Nanobody designs against a DUF507 domain-containing protein

The target was a DUF507 domain-containing protein from Candidatus Kerfeldbacteria.

Target sequence: MNGEYESRPDFLKNPGNRLAREIELIMTDVEKSDVPEILHAVTSEIPRVLDEALLSGALTDEQKSEMLRRISDIRQDAGRLPESDEKQMVMGAFRGIQARLGE

Starting nanobody, numbered sequentially along the chain: EVQLVESGGGLVQAGGSLRLFCAASGFISGNGLSAWLRQAPGKRREWVALILGGVTIYYADSVKDRFTISRDNAKNTVSLQMNSLKPEDTAIYFCARQDPSGRLLWGQGTQVTVSS

Folding the sequences together gives this model.
């Protein structure tokens, strides 16, 4: 299926797989320095999917550890974003997501 | 245009407590960011506490265990309970909230001064 992730059988039915996809999408937004998209993702989309994944028990400890490493790398790259109040909120939101995953 | 108004700031002795309030004049999405930031003299604005989505709350290390952020959707308010205040907590405190389009709205700020 050419680029349409919704056609992948069963992949996105698992909340853990949806969370992993949202984390990967932020990498692209950080690479493009698209602060509005990054902000939307870390304040709205990821917290919602994270709550679903944690509530459902869909994440193993190994998956959580891998996601924490990925978010740490993304946050390091996001450090290069132009200084702004929006960037500061993005950085705080990453820390909140990391803390929630580490529980 | 939704407006945010902070209140509850003032002068307090070290070790004291204050509660800040942020009132919104119109609709604010319950799933958007709600946050408190502060700006001390000569420093840039830094986040202090935030609420993401339904249940995710995070605090800056410097205020952890002393400050509590709360959201009351029925009253359309966000508050910051500040306990065990220190002189280094002296700053202008700003409320920030996302409107339904995802844009950040800011209040005008309220001064908190902690004397030794």
């Amino acid at each position: 299926m050419n680029g349409e992730y919704e056609s992948r059988p069963d992949f996105l039915k698992n909340p853990g797989n949806r969370l992993a996809r949202e984390i990967e999408l932020i990498m692209t937004d950080v690479e493009k320095s698209d602060v509005p998209e990054i902000l939307h993702a870390v304040t709205s989309e990821i917290p919602r999917v994270l709550d679903e994944a944690l509530l459902s028990g869909a994440l193993t400890d190994e998956q959580k550890s891998e996601m924490l490493r990925r978010i740490s790398d993304i946050r390091q790259d996001a450090g290069r974003l132009p200084e702004s109040d929006e960037k500061q909120m993005v950085m705080g939101a990453f820390r909140g997501i990391q803390a929630r995953l580490g529980e | 245009e939704v407006q945010l108004v902070e209140s509850g700031g003032g002068l307090v002795q070290a070790g004291g407590s204050l509660r800040l309030f942020c009132a919104a004049s119109g609709f604010i999405s319950g799933n958007g960011l709600s946050a408190w930031l502060r700006q001390a003299p000569g420093k840039r604005r830094e986040w202090v506490a935030l609420i993401l989505g339904g249940v995710t709350i995070y605090y800056a290390d410097s205020v952890k265990d002393r400050f509590t952020i709360s959201r009351d959707n029925a009253k359309n308010t966000v508050s910051l309970q500040m306990n065990s205040l220190k002189p280094e907590d002296t700053a202008i405190y700003f409320c920030a909230r996302q409107d339904p389009s995802g844009r950040l709205l800011w209040g005008q700020g309220t001064q908190v001064t902690v004397s030794s």

All structures and effects reported here came from computational prediction, not from measurement.

The mutant carrying Y58W was predicted to fall far short of the starting design in binding the target. In CDR2, Y58 had lain against R95, G96 and A99 on a target helix. With tryptophan there, the complex could not be modelled reliably. The larger double ring may not have fitted against that helix, and the starting design remained the current lead.

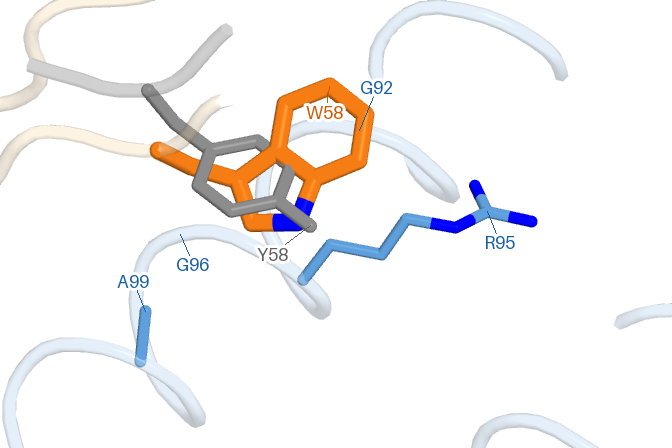
Y58W near target G92, R95, G96 and A99, with the old side chain in gray, the new one in orange and target residues in blue. The close-ups each come from a single predicted structure, whose polar contacts are dashed; only those that persist from model to model count as bonds in the text.

L52A, G53K, G54S and L104V together appeared to impair predicted binding severely, and were dropped. In CDR2, L52 had rested on target T43, P47 and A93, while G53 grazed target T43 and P47 and G54 grazed target D51. L104 in CDR3 had met target L39. The mutant had no dependable placement on the target. Shortening the leucines could have removed useful nonpolar surface, and replacing the glycines could have crowded the loop, but these possibilities were not separable.

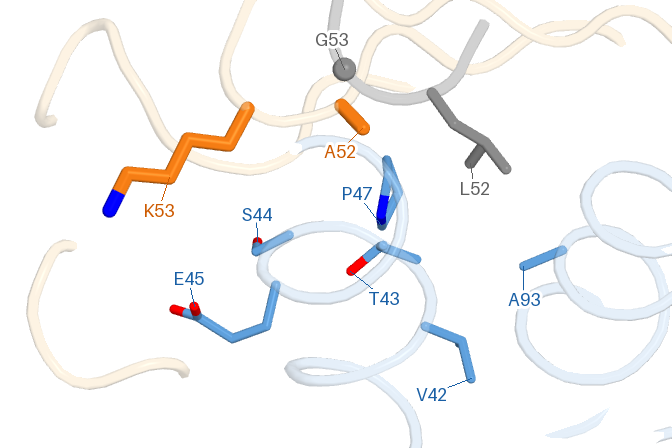
L52A and G53K beside target T43, S44, P47 and A93.

Bearing L104F, the binder was predicted to bind less strongly than the current lead, which was retained. L104 had made a leucine-to-leucine contact with target L39, whereas the phenylalanine mutant gave no trustworthy complex. Both side chains are hydrophobic, so the shape or bulk of the rigid ring was a plausible cause.

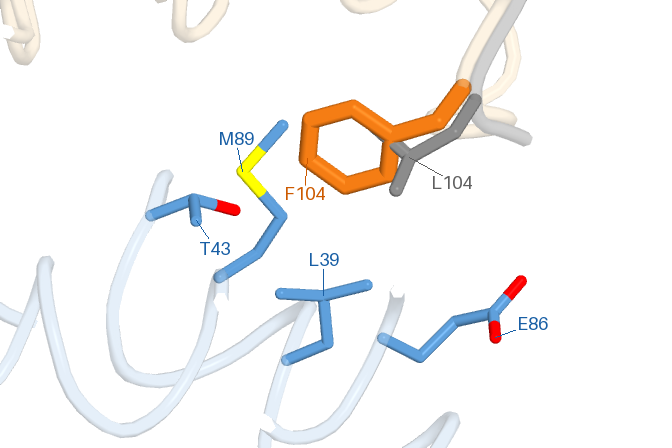
L104F with target L39, T43, E86 and M89.

Given L33G, binding was expected to diminish, and the edit was not kept. L33 in CDR1 had reached both T43 and M89 of the target, and without it the binder's position was uncertain. Glycine has no side chain to cover that surface and also loosens the backbone, either of which might have mattered.

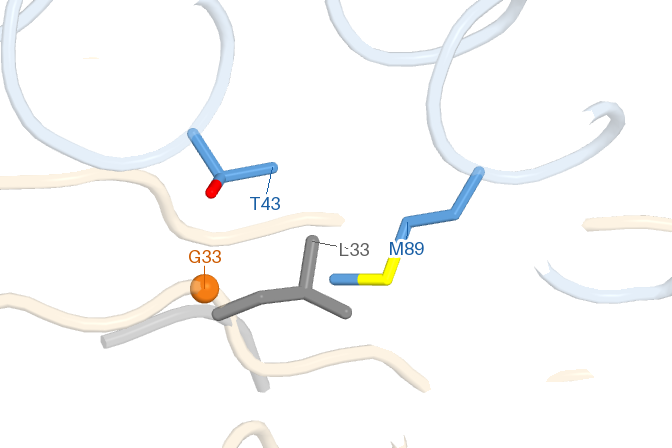
L33G next to target T43 and M89.

T56I was evaluated next, and this mutant was predicted to bind more strongly than the current lead. T56 in CDR2 had only brushed target D51, G96 and R100. Isoleucine settled against target P47, G96 and R100, and the binder's framework R44 added packing against target E83. Isoleucine keeps threonine's branching but is longer and fully nonpolar, which probably suited the proline ring and the exposed surface at the glycine. This mutant became the current lead.

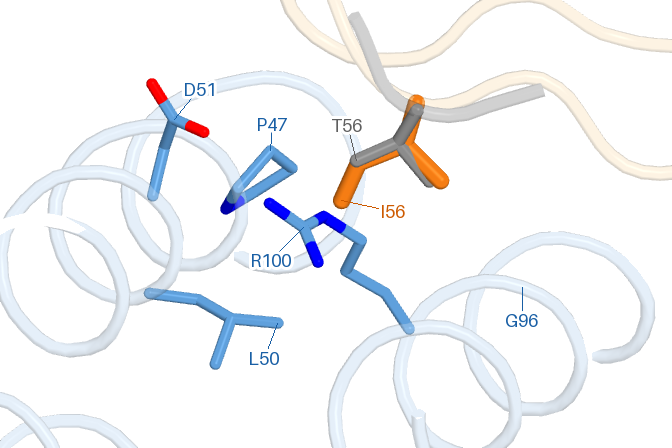
T56I among target P47, D51, G96 and R100.

A mutant combining I28L, L33D, L52M and I56T heavily underperformed the current lead in predicted binding and was set aside. I28 in CDR1 had had no persistent target contact, but L33, L52 and I56 had all contributed nonpolar packing, around target T43, M89, P47 and G96. No reliable binding arrangement emerged. Putting a charge at position 33 and undoing the favorable isoleucine at 56 were reasonable suspects, though neither was isolated here.

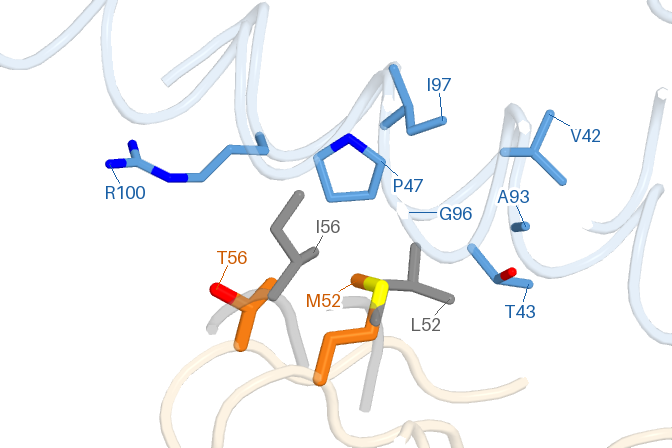
L52M and I56T, with the mutant overlaid on the earlier design's pose, near target T43, P47, A93, G96 and R100.

V55G appeared to improve predicted binding greatly, and was carried forward in the current lead. V55 in CDR2 had only skimmed target P47, and the glycine made no lasting contact. The gains came at the binder's framework W47, which formed a hydrogen bond to the backbone of target Q88 and packed against target M89, while binder R45 lost its packing on target D85. Glycine permits backbone angles that valine resists, so it may have let CDR2 turn more easily and the whole binder seat better.

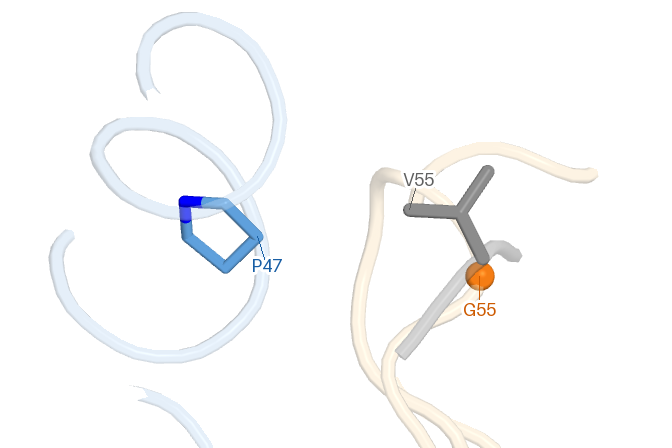
V55G beside target P47.

With the N31D substitution, the binder was predicted to bind with about unchanged strength. N31 in CDR1 had lightly touched target T43 and S44, and aspartate instead formed a salt bridge with target R48. The charges were complementary, but an exposed ion pair often gains little over leaving both groups in water, which may explain the result. The current lead stayed as it was.

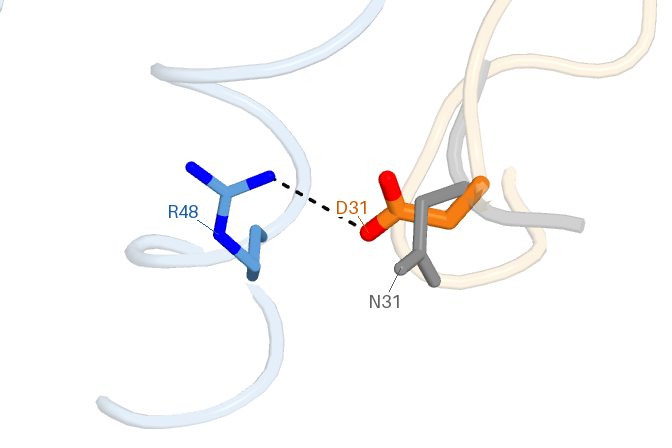
N31D with target R48.

For Y58H, the expectation was essentially unaltered binding, and the edit was not adopted. Histidine kept the tyrosine's packing on target R95 and G96 but no longer reached A99. Elsewhere, the backbone of binder N31 gained a hydrogen bond to target S44, and binder L104 packed against target L39. A smaller ring seemed sufficient at position 58.

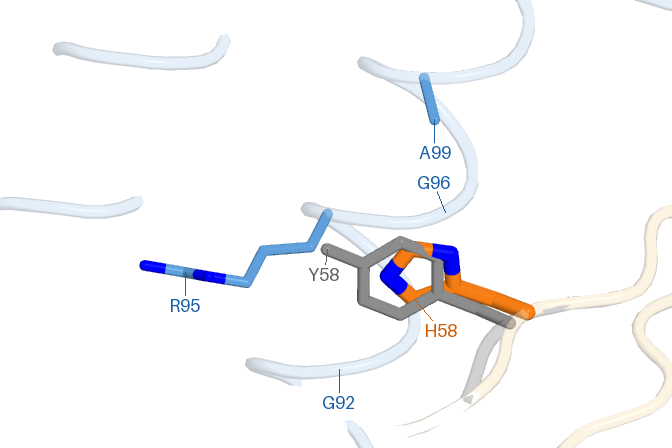
Y58H against target G92, R95, G96 and A99.

On evaluation, L52M gave a binder predicted to bind about as strongly as the current lead, which it did not replace. Methionine preserved the leucine's contacts with target T43 and A93 but gave up P47. Binder L37 and L50 gained packing on target D85 and M89 respectively, while binder Y58 lost target A99 and binder L104 lost target M89. A flexible hydrophobic side chain of similar size apparently did the same job.

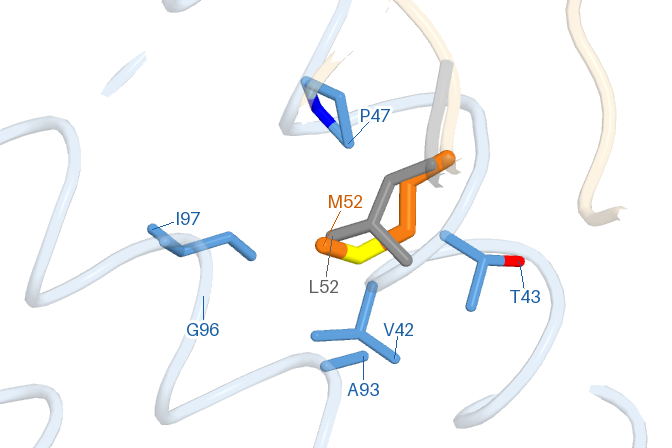
L52M near target T43, P47 and A93.

The Y58L mutant roughly matched the current lead in predicted binding and was not taken forward. Of the tyrosine's partners, target R95, G96 and A99, leucine kept only G96. Other contacts were redistributed: binder L37 and R45 gained packing on target D85, binder L50 shifted from target G92 to M89, and binder I56 and L104 lost target P47 and M89 respectively. Position 58 did not appear to need an aromatic ring.

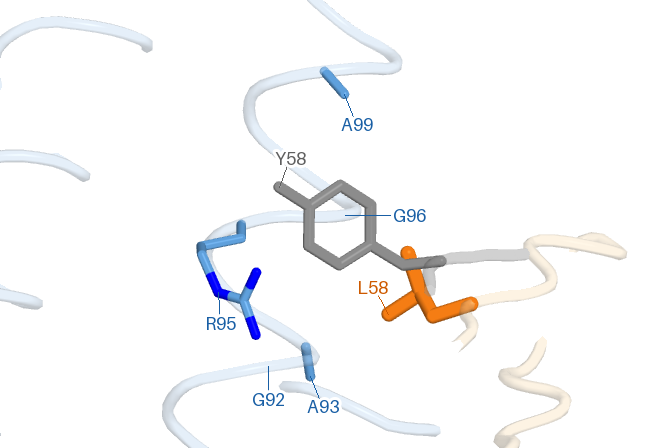
Y58L alongside target G92, R95, G96 and A99.

I28L appeared to have little effect on predicted binding, so the current lead kept I28. Neither side chain contacted the target consistently, and exchanging these isomers changed little chemically. Since I28L and L52M were each tolerated alone, suspicion for their earlier combined loss fell more on L33D and I56T, although that mutant had lacked V55G.

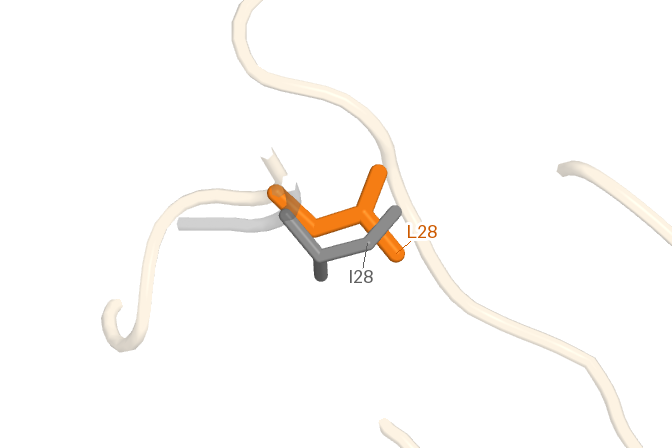
I28L, with no target residue close enough to be drawn.

Bearing N31D, S34K, G53A and Y58I, the binder was predicted to bind more strongly, and all these edits entered the current lead. D31 again paired with target R48, while position 34 in CDR1 stayed out of regular contact. A53 preserved the glycine's backbone hydrogen bond with the backbone of target T43 and added packing on target S44 and R48. I58 lay against target G92 and R95, in place of the tyrosine's R95, G96 and A99. Binder L37 and R45 also gained packing on target D85, and binder L50 on target M89. N31D alone had been neutral, so the closer fit of A53 or I58 may have helped, but no individual edit could be credited.

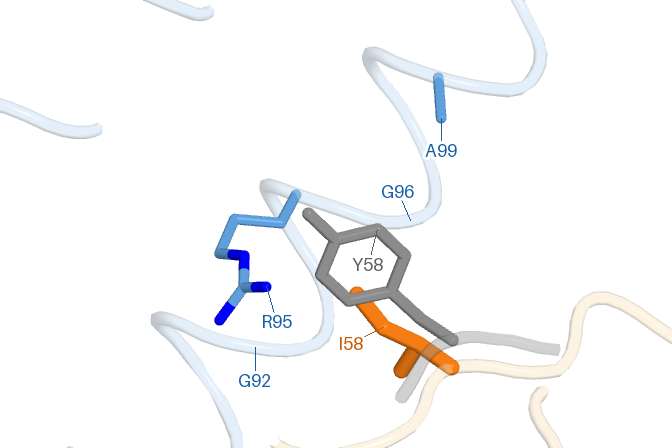
Y58I with target G92, R95, G96 and A99.

Given D31T, I56T, I58F and Q98Y, binding was expected to be greatly diminished, and none was kept. T31 lost the salt bridge to target R48, and T56 made only glancing contact where isoleucine had packed on target G96 and R100. F58 moved from target G92 and R95 to R95, G96 and A99. In CDR3, Y98 traded the glutamine's hydrogen bonds to target T43 and S44 for packing on target L39 and a hydrogen bond to the backbone of target H40. Binder L37 lost packing on target D85, and binder W47 and L50 lost target M89. Reversing T56I probably contributed, but each edit's share was unknown.

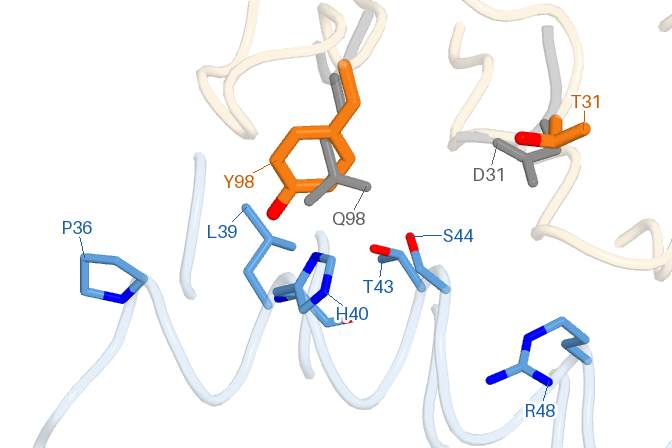
Q98Y and D31T near target L39, H40, T43, S44 and R48.

When I58D was evaluated, the mutant was predicted to bind far more weakly than the current lead and was discarded. In place of the isoleucine's packing on target G92 and R95, aspartate formed a salt bridge with R95 and both packed on G96 and hydrogen-bonded to its backbone. The backbones of binder R45 and W47 gained hydrogen bonds to target Q88, and that of binder Y59 to target R95. However, W47 lost its bond to the Q88 backbone, and both it and binder L37 lost target M89. The new polar contacts seemingly could not repay that loss and the cost of removing water from a carboxylate.

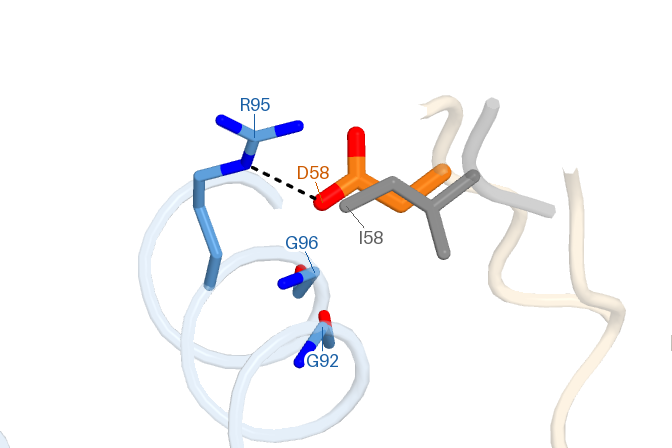
I58D beside target G92, R95 and G96.

The mutant carrying D31E, L33I, A35V and A53V fell well below the current lead in predicted binding and went no further. Locally, little was lost. E31 still paired with target R48, I33 still met target T43, and V35 in CDR1 packed on target M89, which alanine had only grazed. V53 kept the alanine's contacts and added packing on target T43, and binder I58 gained target G96. Yet binder W47 and L50 lost target M89, and binder R45 lost packing on target D85. Added bulk might have held the framework away, though the contacts did not single out an edit.

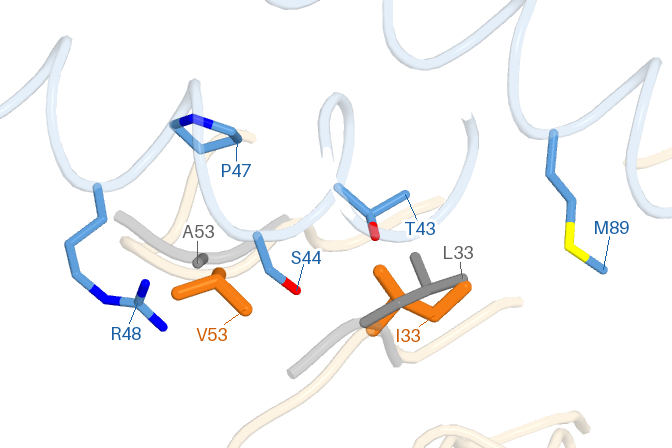
A53V and L33I among target T43, S44, R48 and M89.

I56D appeared to impair predicted binding, and the current lead retained isoleucine. Aspartate stayed against target R100 and formed a salt bridge with it, but left target G96, which binder I58 picked up. Binder L37, L50 and L52 lost packing on target M89, G92 and A93 respectively. Together with the threonine comparison, this suggested that nonpolar coverage mattered more at position 56 than pairing with the arginine.

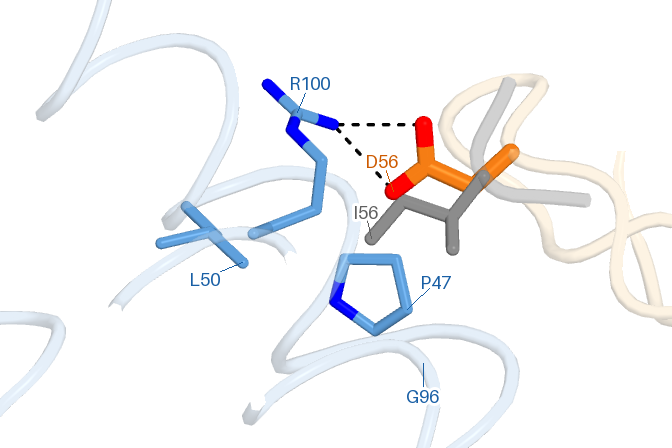
I56D near target P47, G96 and R100.

With L50P, the binder was predicted to bind less strongly, and the edit was rejected. Binder L50 in CDR2 had covered target M89 and G92, while proline reached only M89. Binder W47 switched its hydrogen bond from the backbone of target Q88 to that of D85, where it also packed, and binder I56 gained target I97. Binder L37 lost target M89, and binder R45 lost packing on target D85. Proline is shorter and lacks a backbone NH, so it may have distorted the strand leading into the loop.

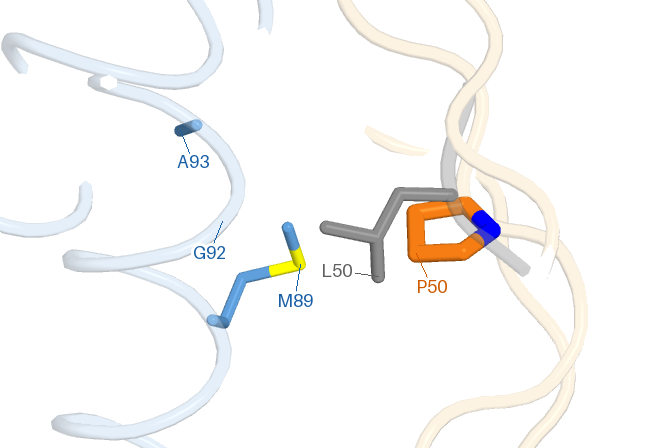
Binder L50P with target M89, G92 and A93.

The best design overall carried N31D, S34K, G53A, V55G, T56I and Y58I. It was predicted to bind far better than the starting nanobody, with a confidently modelled interface.

Final sequence: EVQLVESGGGLVQAGGSLRLFCAASGFISGDGLKAWLRQAPGKRREWVALILAGGIIIYADSVKDRFTISRDNAKNTVSLQMNSLKPEDTAIYFCARQDPSGRLLWGQGTQVTVSS

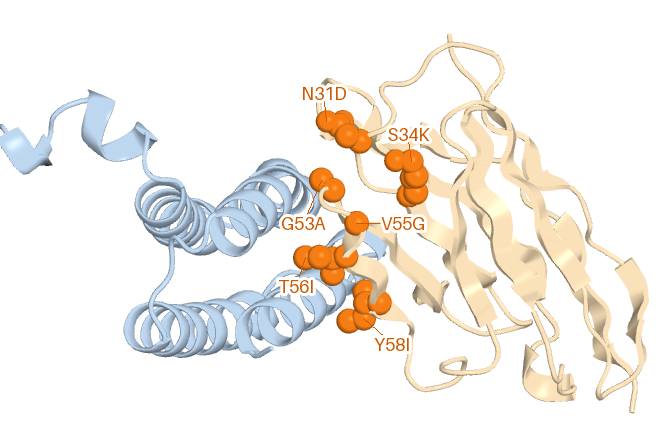
The whole final complex, with the target in pale blue, the binder in pale orange and side chains that differ from the start as orange spheres.

Overall, the predictions favored close, mostly nonpolar packing across the target's helices, supplied by the framework as well as the loops. Binder L37, W47, L50 and W106 gathered around target M89, and several weaker mutants lost part of that packing, although some neutral ones shed an M89 contact too. Binder L33 and L52 covered target T43, with methionine an acceptable alternative at 52, and binder L104 met target L39. In CDR2, the preferred arrangement was glycine at 55, isoleucine at 56 and a moderately sized, uncharged residue at 58, where tyrosine, histidine and leucine were comparable and the best design used isoleucine.

Polar contacts accompanied this packing: binder Q98 with target T43 and S44, the backbone of binder A53 with target T43, and binder D31, R45 and D61 with target R48, D85 and R95 respectively. Adding a salt bridge was never enough by itself to improve predicted binding. The predictions argued against aspartate at binder positions 56 and 58 despite the nearby arginines, against the bulk of tryptophan at 58 or phenylalanine at 104, and against glycine at 33 or proline at 50.